# A nanobody against a Cytophagales HTH domain-containing protein

The site on this helix-turn-helix (HTH) domain-containing protein from Cytophagales poses a problem of mixed chemistry. Nonpolar side chains on its helices lie beside an acidic residue and an N-terminal loop with exposed backbone, and any polar group that a binder covers has to give up water. All structures and changes in binding described here come from computation, not from measurement.

Target sequence: MPLQTFPQTLALIGRIDYLIRTRATGTPEQMAERLGVSRSTWFNYVAVLKTDMNFPIEYDRQAQTYYYTRPGAFRMGYVVTEPDVAMPTI

Starting nanobody: QVQLVESGGGSVQAGGSLRLSCAASGTTSSLRTVGWFRQAPGKEREGVAALIIVFRGIYYADSVKGRFTVSLDNAKNTVYLQMNSLKPEDTALYYCAAIVRLRSLGFSESDVNYWGQGTQVTVSA

Predicted starting complex, target first:
């Protein structure tokens, strides 16, 4: 994987987030191929997102997709914290 | 348990180049982001350039884009900052910085876990 600018890194993580959120990643091999990385690099991506950044990622072997076990959002912008905000969008 | 040692600072005339090095030792497998801050006299310390290792992501401050290049030699656990087309306003104490847990994609002082001692860069007109 060549070096990526900061906007490209955000886009990469945003794409991963979208596919996990919509349960559309496919298998680890399919994600690695889609991103143009090795399978081990894909596992490193998942490990950092899951353990460092606390993304609640798991893999469903029957559905052959990654998914989130809890609702949430990946955000880089300002978030208005209203008591009744049930589901902030992207 | 990470130690960072900078080298390569010095004095140059405007338009010149310098290459800073930062040798990392200790539990270097824990590194997530490595990069450079600088502090000019009377100013706050600011992020200059960073590499988010796992994603190979690169950040540059707007003031250095196109002139500075950050890189990593994994075999030597050494981070470099190639500084070209130097200007007097680049004069500062440059610090190597490391983040060992990627809680966000941020590169601010509060994210940094380990600092080097700093190396002086002086650019004369």

Residues are numbered sequentially along each chain, not by an antibody scheme. All mutations are in the nanobody, and each mutant is built from and compared with the best design so far.

## 1. Phe55Pro

Phe55 in CDR2 lies against the target's Thr9, Ile13, Tyr45, Val48 and Leu49. Replacing it with proline is predicted to destabilize the complex, and the starting design stays. No reliable binding geometry emerges. Proline probably cannot fill the nonpolar space that the phenyl ring occupies, and it also constrains the backbone.

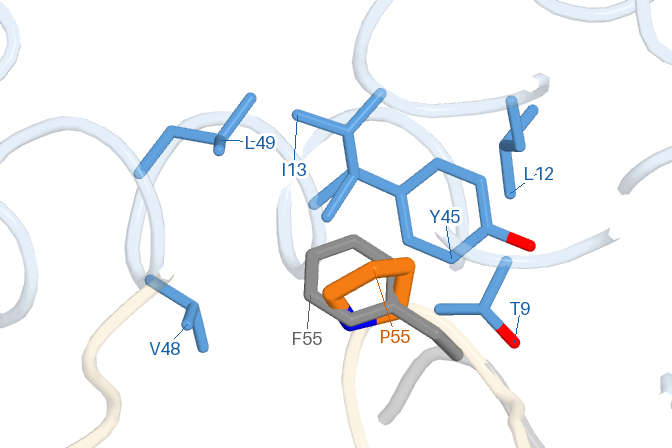
Phe55Pro superposed on the earlier design's pose, with the old side chain gray, the new one orange and target residues, including Thr9, Ile13, Tyr45 and Leu49, blue. In every panel, a dashed line is a polar contact in that particular model; the text goes by what most predictions agree on, which may be fewer bonds.

## 2. Leu102Arg

In CDR3, Leu102 touches the target's Val48, Asp52 and Met53, and its backbone hydrogen-bonds to Asp52. Arginine here is expected to reduce affinity and is not kept. The mutant cannot be placed on the target with confidence. Despite the nearby acid, the position seems too nonpolar for a charge.

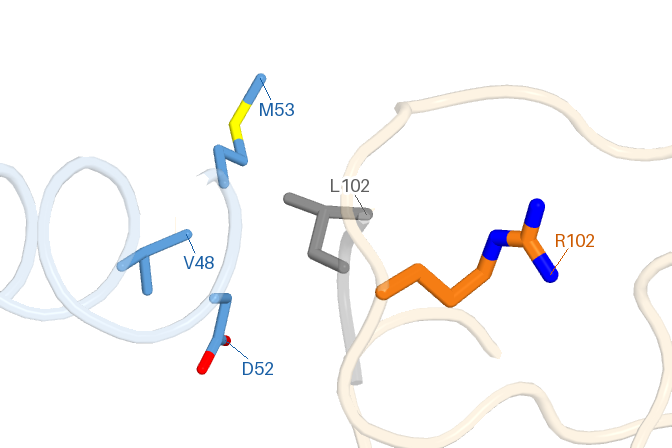
Leu102Arg with the target's Val48, Asp52 and Met53.

## 3. Val54Pro and Ser108Arg

Val54 in CDR2 rests on the target's Asn44, Tyr45 and Val48, while Ser108 in CDR3 makes no consistent contact. Together the mutations are predicted to be helpful, and both are carried forward. Pro54 touches only Val48, and Arg108 reaches Ala86 near the target's C-terminus. This mutant alone cannot show which change is responsible.

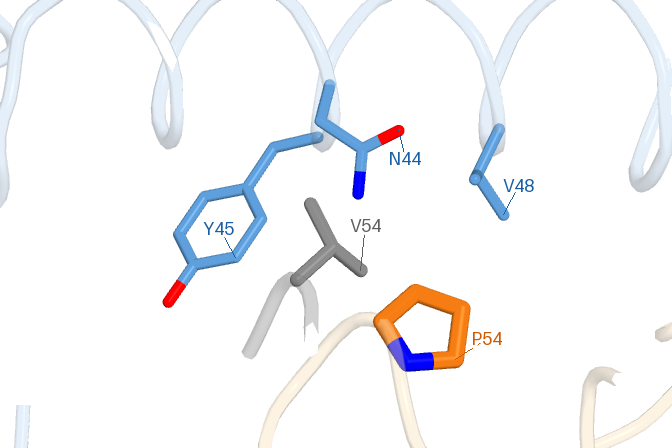
Val54Pro with the target's Asn44, Tyr45 and Val48.

## 4. Gly57Asn

Gly57 in CDR2 only grazes the target's Gln4 and Thr9. The change to asparagine is predicted to be very harmful, so glycine stays. The model finds no dependable arrangement of the complex. The light contact may reflect a gap too narrow for asparagine, or the loop may need a backbone shape that glycine adopts more easily.

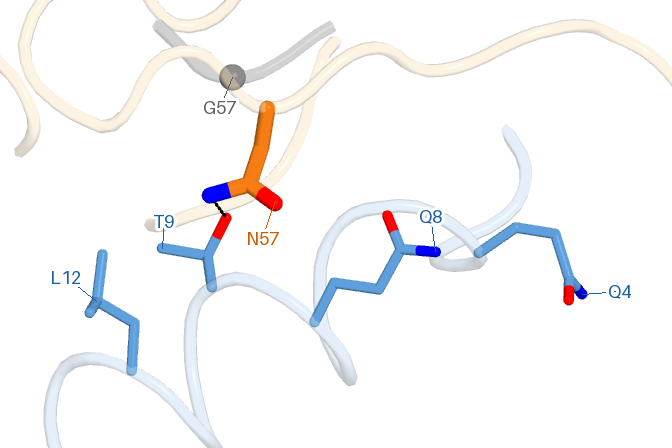
Gly57Asn with the target's Gln4, Gln8, Thr9 and Leu12.

## 5. Leu51Lys and Leu105Lys

Leu51 in CDR2 brushes the target's Leu3, and Leu105 in CDR3 nestles against the target's Phe6, Thr9, Leu10 and Ile13. The two lysines are predicted to destabilize the complex strongly and are discarded. Where this mutant would sit is uncertain. Burying a charge at position 105 is a plausible cause, but Lys51 could also disturb the nanobody's own packing.

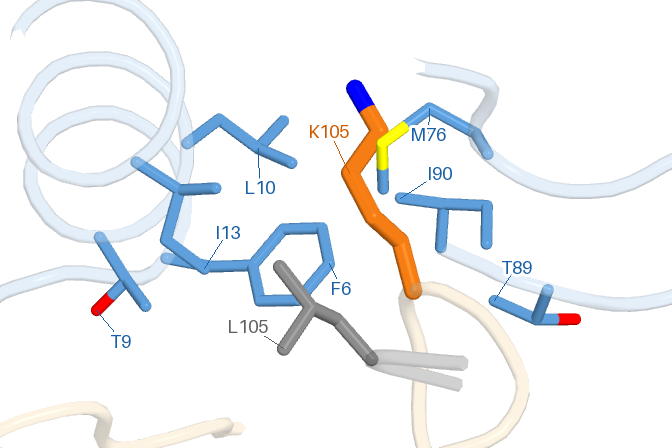
Leu105Lys superposed on the earlier design's pose, with target residues including Phe6, Thr9, Leu10 and Ile13.

## 6. Leu102Phe and Arg108Asn

Leu102 now contacts the target's Val48 and Asp52, with its backbone hydrogen bond intact, and Arg108 touches the target's Ala86. This pair is expected to reduce affinity sharply, and neither mutation is retained. No convincing complex is modelled. Phenylalanine may be too bulky for the leucine's place, though its effect cannot be separated from the loss of arginine.

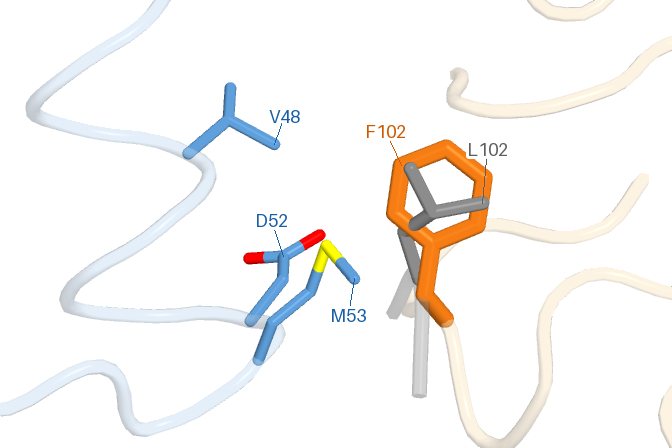
Leu102Phe with the target's Val48, Asp52 and Met53.

## 7. Leu102Glu

Here the same leucine, lying on the target's Val48 and Asp52, becomes glutamate. The mutation is predicted to be very harmful, again leaving no trustworthy geometry, and leucine remains. A carboxylate would probably be repelled by Asp52 and poorly solvated beside Val48. Since arginine also fares worse, the position appears to favor nonpolar packing over either charge.

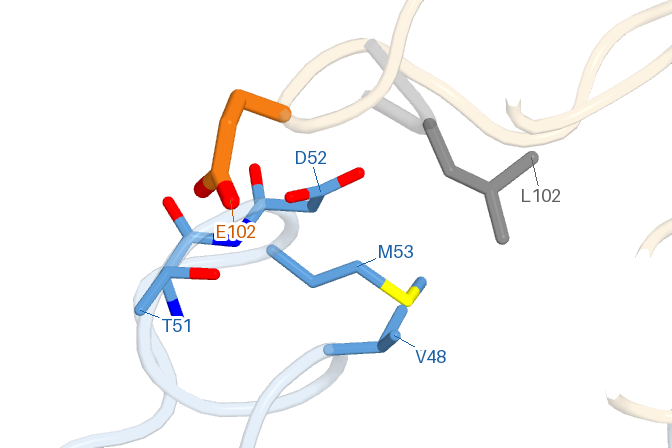
Leu102Glu superposed on the earlier design's pose, with the target's Val48, Thr51, Asp52 and Met53.

## 8. Arg56Gly

Arg56 in CDR2 lies along the target's Met1 and Leu3, hydrogen-bonds to the Met1 backbone, and pairs its own backbone with that of the target's Gln4. Removing the side chain is expected to reduce affinity, so arginine is kept.

Gly56 preserves only the bond to Gln4. The nanobody's Phe55 gains a backbone hydrogen bond to Gln4, while its Arg101 loses one to the backbone of the target's Thr51. The long side chain likely helps hold the target's N-terminus in a way that backbone pairing cannot replace.

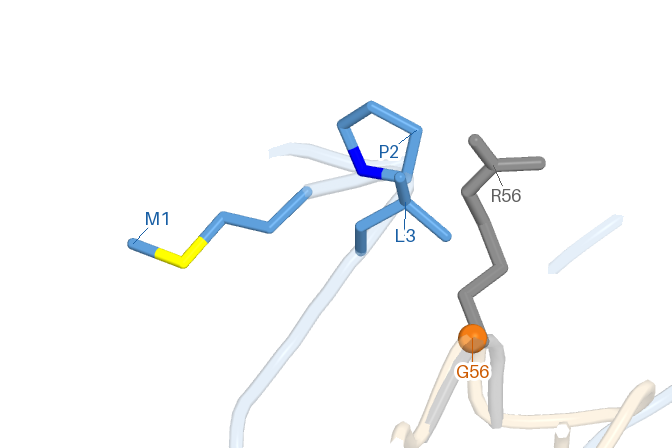
Arg56Gly with the target's Met1, Pro2 and Leu3.

## 9. Arg108Asp

Arg108, whose one partner is the target's Ala86, is exchanged for aspartate. This is predicted to destabilize the complex and is not adopted. Asp108 has no lasting contact with the target. It may be too short to reach, or its charge may be unfavorable near the acidic residues of the target's tail.

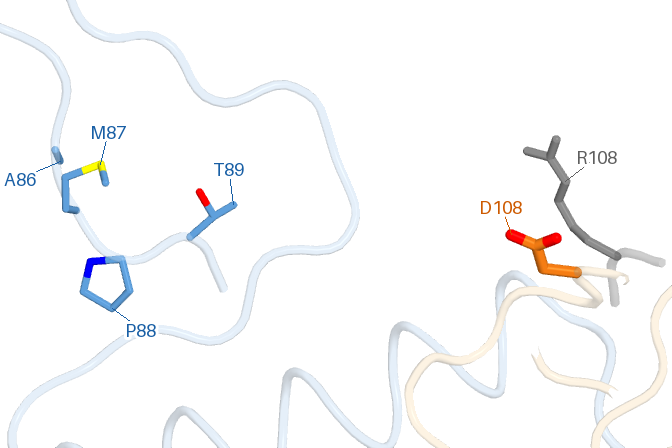
Arg108Asp with the target's Ala86, Met87, Pro88 and Thr89.

## 10. Ile58Leu

Ile58 in CDR2 touches the target's Leu3 and forms backbone-to-backbone hydrogen bonds with the target's Gln4 and Phe6. Leucine is expected to enhance affinity and joins the best design so far. It makes the same contacts, and the nanobody's Leu105 picks up the target's Met53. Moving the side-chain branch away from the backbone may ease the fit, but the contacts offer little explanation.

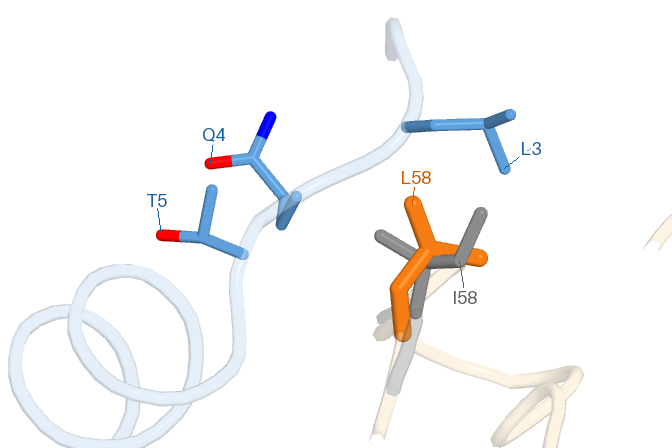
Ile58Leu with the target's Leu3, Gln4 and Thr5.

## 11. Ile52Pro and Gly57Ser

Both positions are in CDR2, where Ile52 meets the target's Phe6 and Gly57 skims the target's Gln4 and Thr9. The double mutant is predicted to destabilize the complex severely and is dropped. Its placement on the target is unresolved. Proline removes a backbone NH and serine adds bulk, so either could distort the loop.

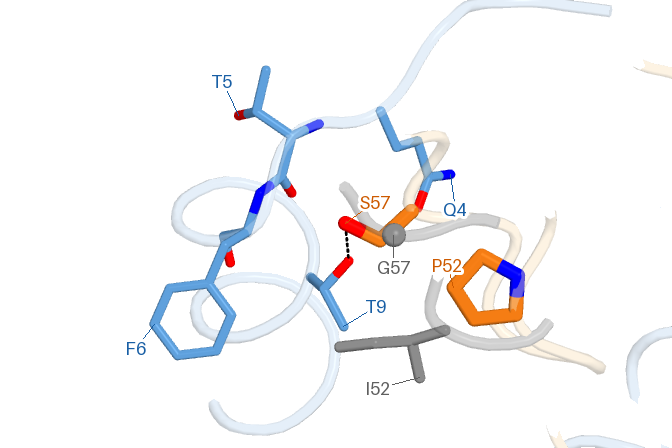
Ile52Pro and Gly57Ser with the target's Gln4, Thr5, Phe6 and Thr9.

## 12. Gly57Ser and Leu102Val

Serine again replaces Gly57 beside the target's Gln4 and Thr9, this time with valine in place of Leu102, which covers the target's Val48, Asp52 and Met53. The combination is predicted to be harmful, and the best design so far is unchanged.

Ser57 touches Thr9 and hydrogen-bonds to it. Val102 keeps Val48, Met53 and the backbone bond to Asp52, but no longer packs against the aspartate. The nanobody's Phe55 gains a backbone bond to Gln4 and loses the target's Leu49, while its Leu58 loses the backbone bond to the target's Phe6. The new bonds may come at the price of a shifted CDR2, although the smaller valine could also account for the result. Because serine allows a defined complex here, proline is the likelier source of disruption in mutant 11.

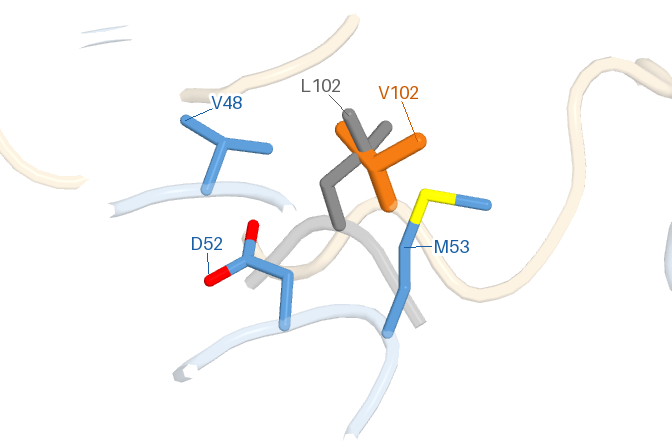
Leu102Val with the target's Val48, Asp52 and Met53.

## 13. Pro54Val

Pro54, which contacts only the target's Val48, reverts to valine. The reversion is predicted to stabilize the complex and is carried forward. Val54 regains the target's Asn44 and Tyr45 alongside Val48, though the nanobody's Ile52 loses the target's Phe6. Broader coverage of the helix is the likely benefit. This also suggests that the gain in mutant 3 comes from Arg108.

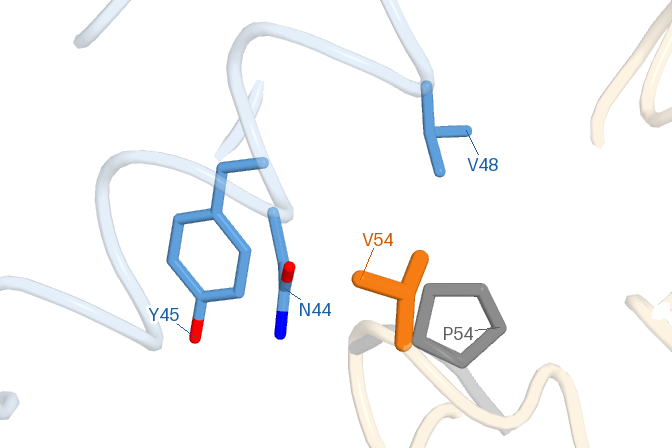
Pro54Val with the target's Asn44, Tyr45 and Val48.

## 14. Ser104Asn

Ser104 in CDR3 makes only glancing contact with the target's Met53. With asparagine, affinity is expected to fall, so serine stays. Asn104 is just as marginal a contact, but the nanobody's Arg101 loses a hydrogen bond to the target's Asn54, and its Leu105 loses the target's Thr9. The larger side chain may nudge its loop neighbors out of position.

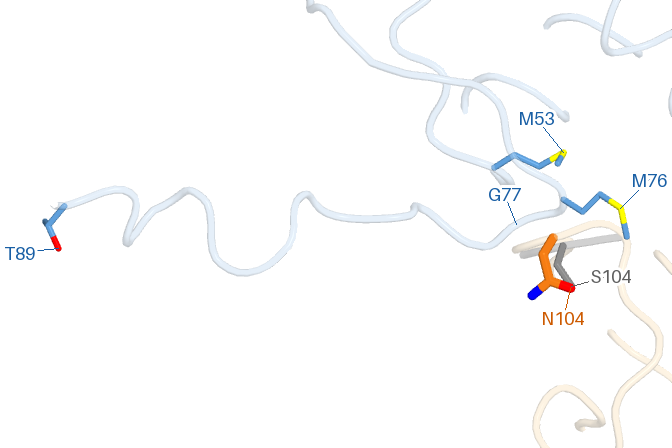
Ser104Asn with the target's Met53, Met76, Gly77 and Thr89.

## 15. Arg101Tyr and Leu105Pro

Arg101 in CDR3 lies on the target's Asp52 and hydrogen-bonds to the target's Asn54 and to the backbone of its Thr51 and Asp52. Leu105 covers the target's Phe6, Thr9, Leu10 and Ile13. Changing both is predicted to be very harmful, and neither mutation survives. No credible docked structure results. The pair removes polar and nonpolar contacts at once, and their shares of the loss are unknown.

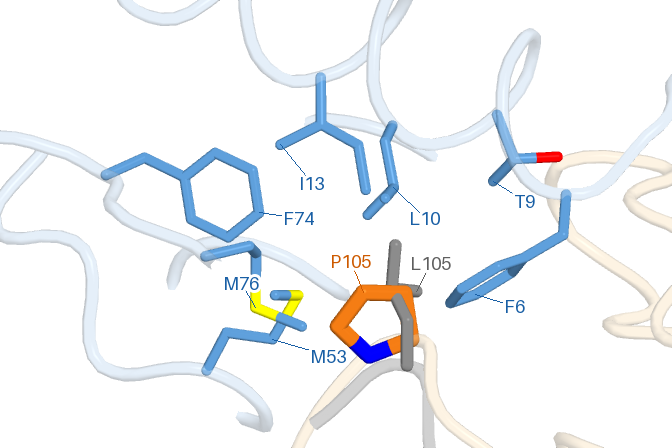
Leu105Pro with target residues including Phe6, Thr9, Leu10, Ile13 and Met53.

## 16. Arg101His

Arg101, with its hydrogen bonds to the target's Thr51, Asp52 and Asn54, now changes alone. Histidine is expected to reduce affinity greatly and is set aside. His101 scarcely reaches Asp52, and the nanobody's Leu102 and Leu105 lose the target's Val48 and Thr9, respectively. Shorter and mostly neutral, histidine probably cannot supply the several hydrogen bonds by which arginine anchors CDR3.

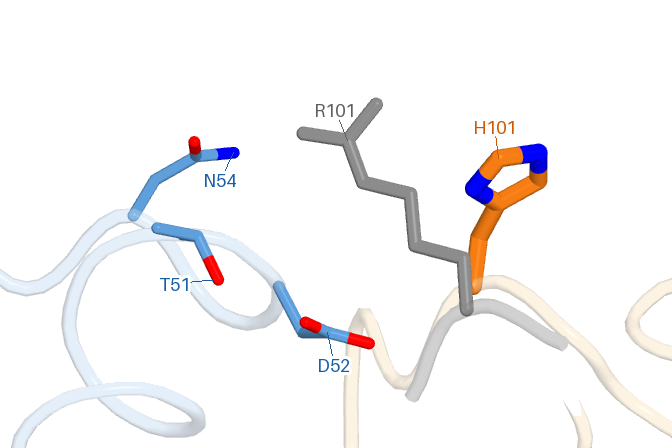
Arg101His with the target's Thr51, Asp52 and Asn54.

## 17. Phe107Leu

Phe107 in CDR3 has no persistent contact with the target. Leucine is predicted to stabilize the complex substantially and is kept. Leu107 has no steady partner on the target either. Elsewhere, the nanobody's Tyr59 gains the target's Phe6, while its Leu105 gives up the target's Thr9 and Leu10. These shifts do not explain so large a gain, which may arise indirectly from how CDR3 folds against the nanobody.

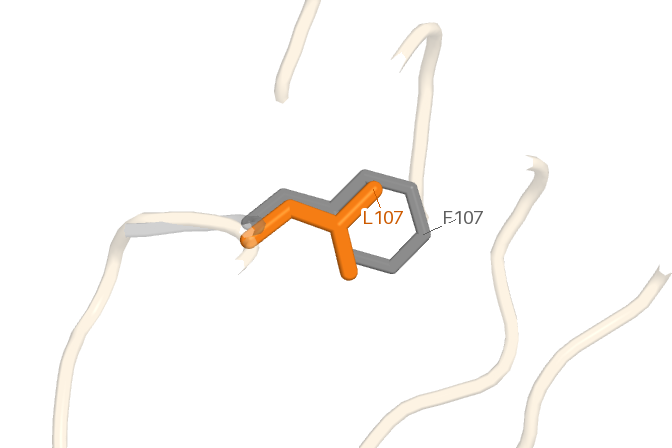
Phe107Leu, with no target residue close enough to be drawn.

## The resulting design

Mutant 17 is the best design overall, differing from the start by Ile58Leu, Phe107Leu and Ser108Arg. Its interface is modelled with confidence, and it is predicted to bind much more strongly than the starting nanobody.

Final nanobody: QVQLVESGGGSVQAGGSLRLSCAASGTTSSLRTVGWFRQAPGKEREGVAALIIVFRGLYYADSVKGRFTVSLDNAKNTVYLQMNSLKPEDTALYYCAAIVRLRSLGLRESDVNYWGQGTQVTVSA

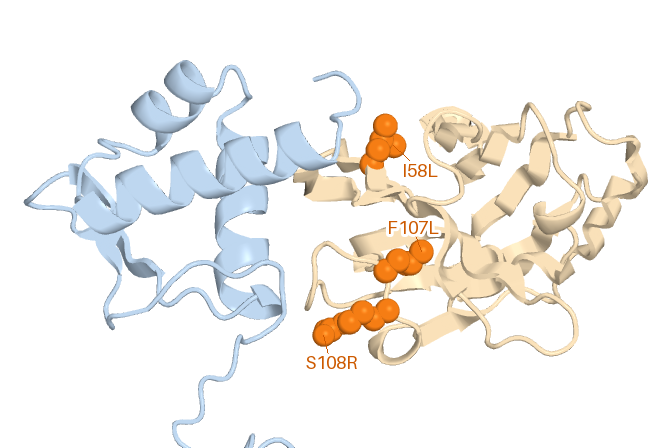
The whole final complex, with the target pale blue, the nanobody pale orange and the side chains that differ from the start as orange spheres.

## What this target wants from a binder

The predictions favor well-fitted nonpolar side chains on the target's helices. These are an aromatic ring at nanobody position 55 against Ile13, Tyr45 and Leu49, valine at 54 against Asn44, Tyr45 and Val48, leucine at 102 against Val48 and Met53, and leucine at 105 against Phe6, Ile13 and Met53. The evidence for 105 comes only from contacts and double mutants.

At the polar edges, the models favor arginine. The nanobody's Arg101 hydrogen-bonds to the target's Thr51 backbone, its Arg56 holds the target's Met1, and its Arg32 in CDR1, never varied here, forms a salt bridge with the target's Asp52. The backbone of nanobody residues 56 and 58 pairs with the target's N-terminal segment, with leucine preferred to isoleucine at 58.

Among nanobody positions with little direct contact, the predictions favor glycine at 57, serine at 104, leucine at 107 and arginine at 108, although neither of the last two touches the target steadily in the final model. They argue against either charge at 102, shorter side chains at 56 and 101, asparagine at 57 or 104, aspartate at 108, and proline at 54 or 55.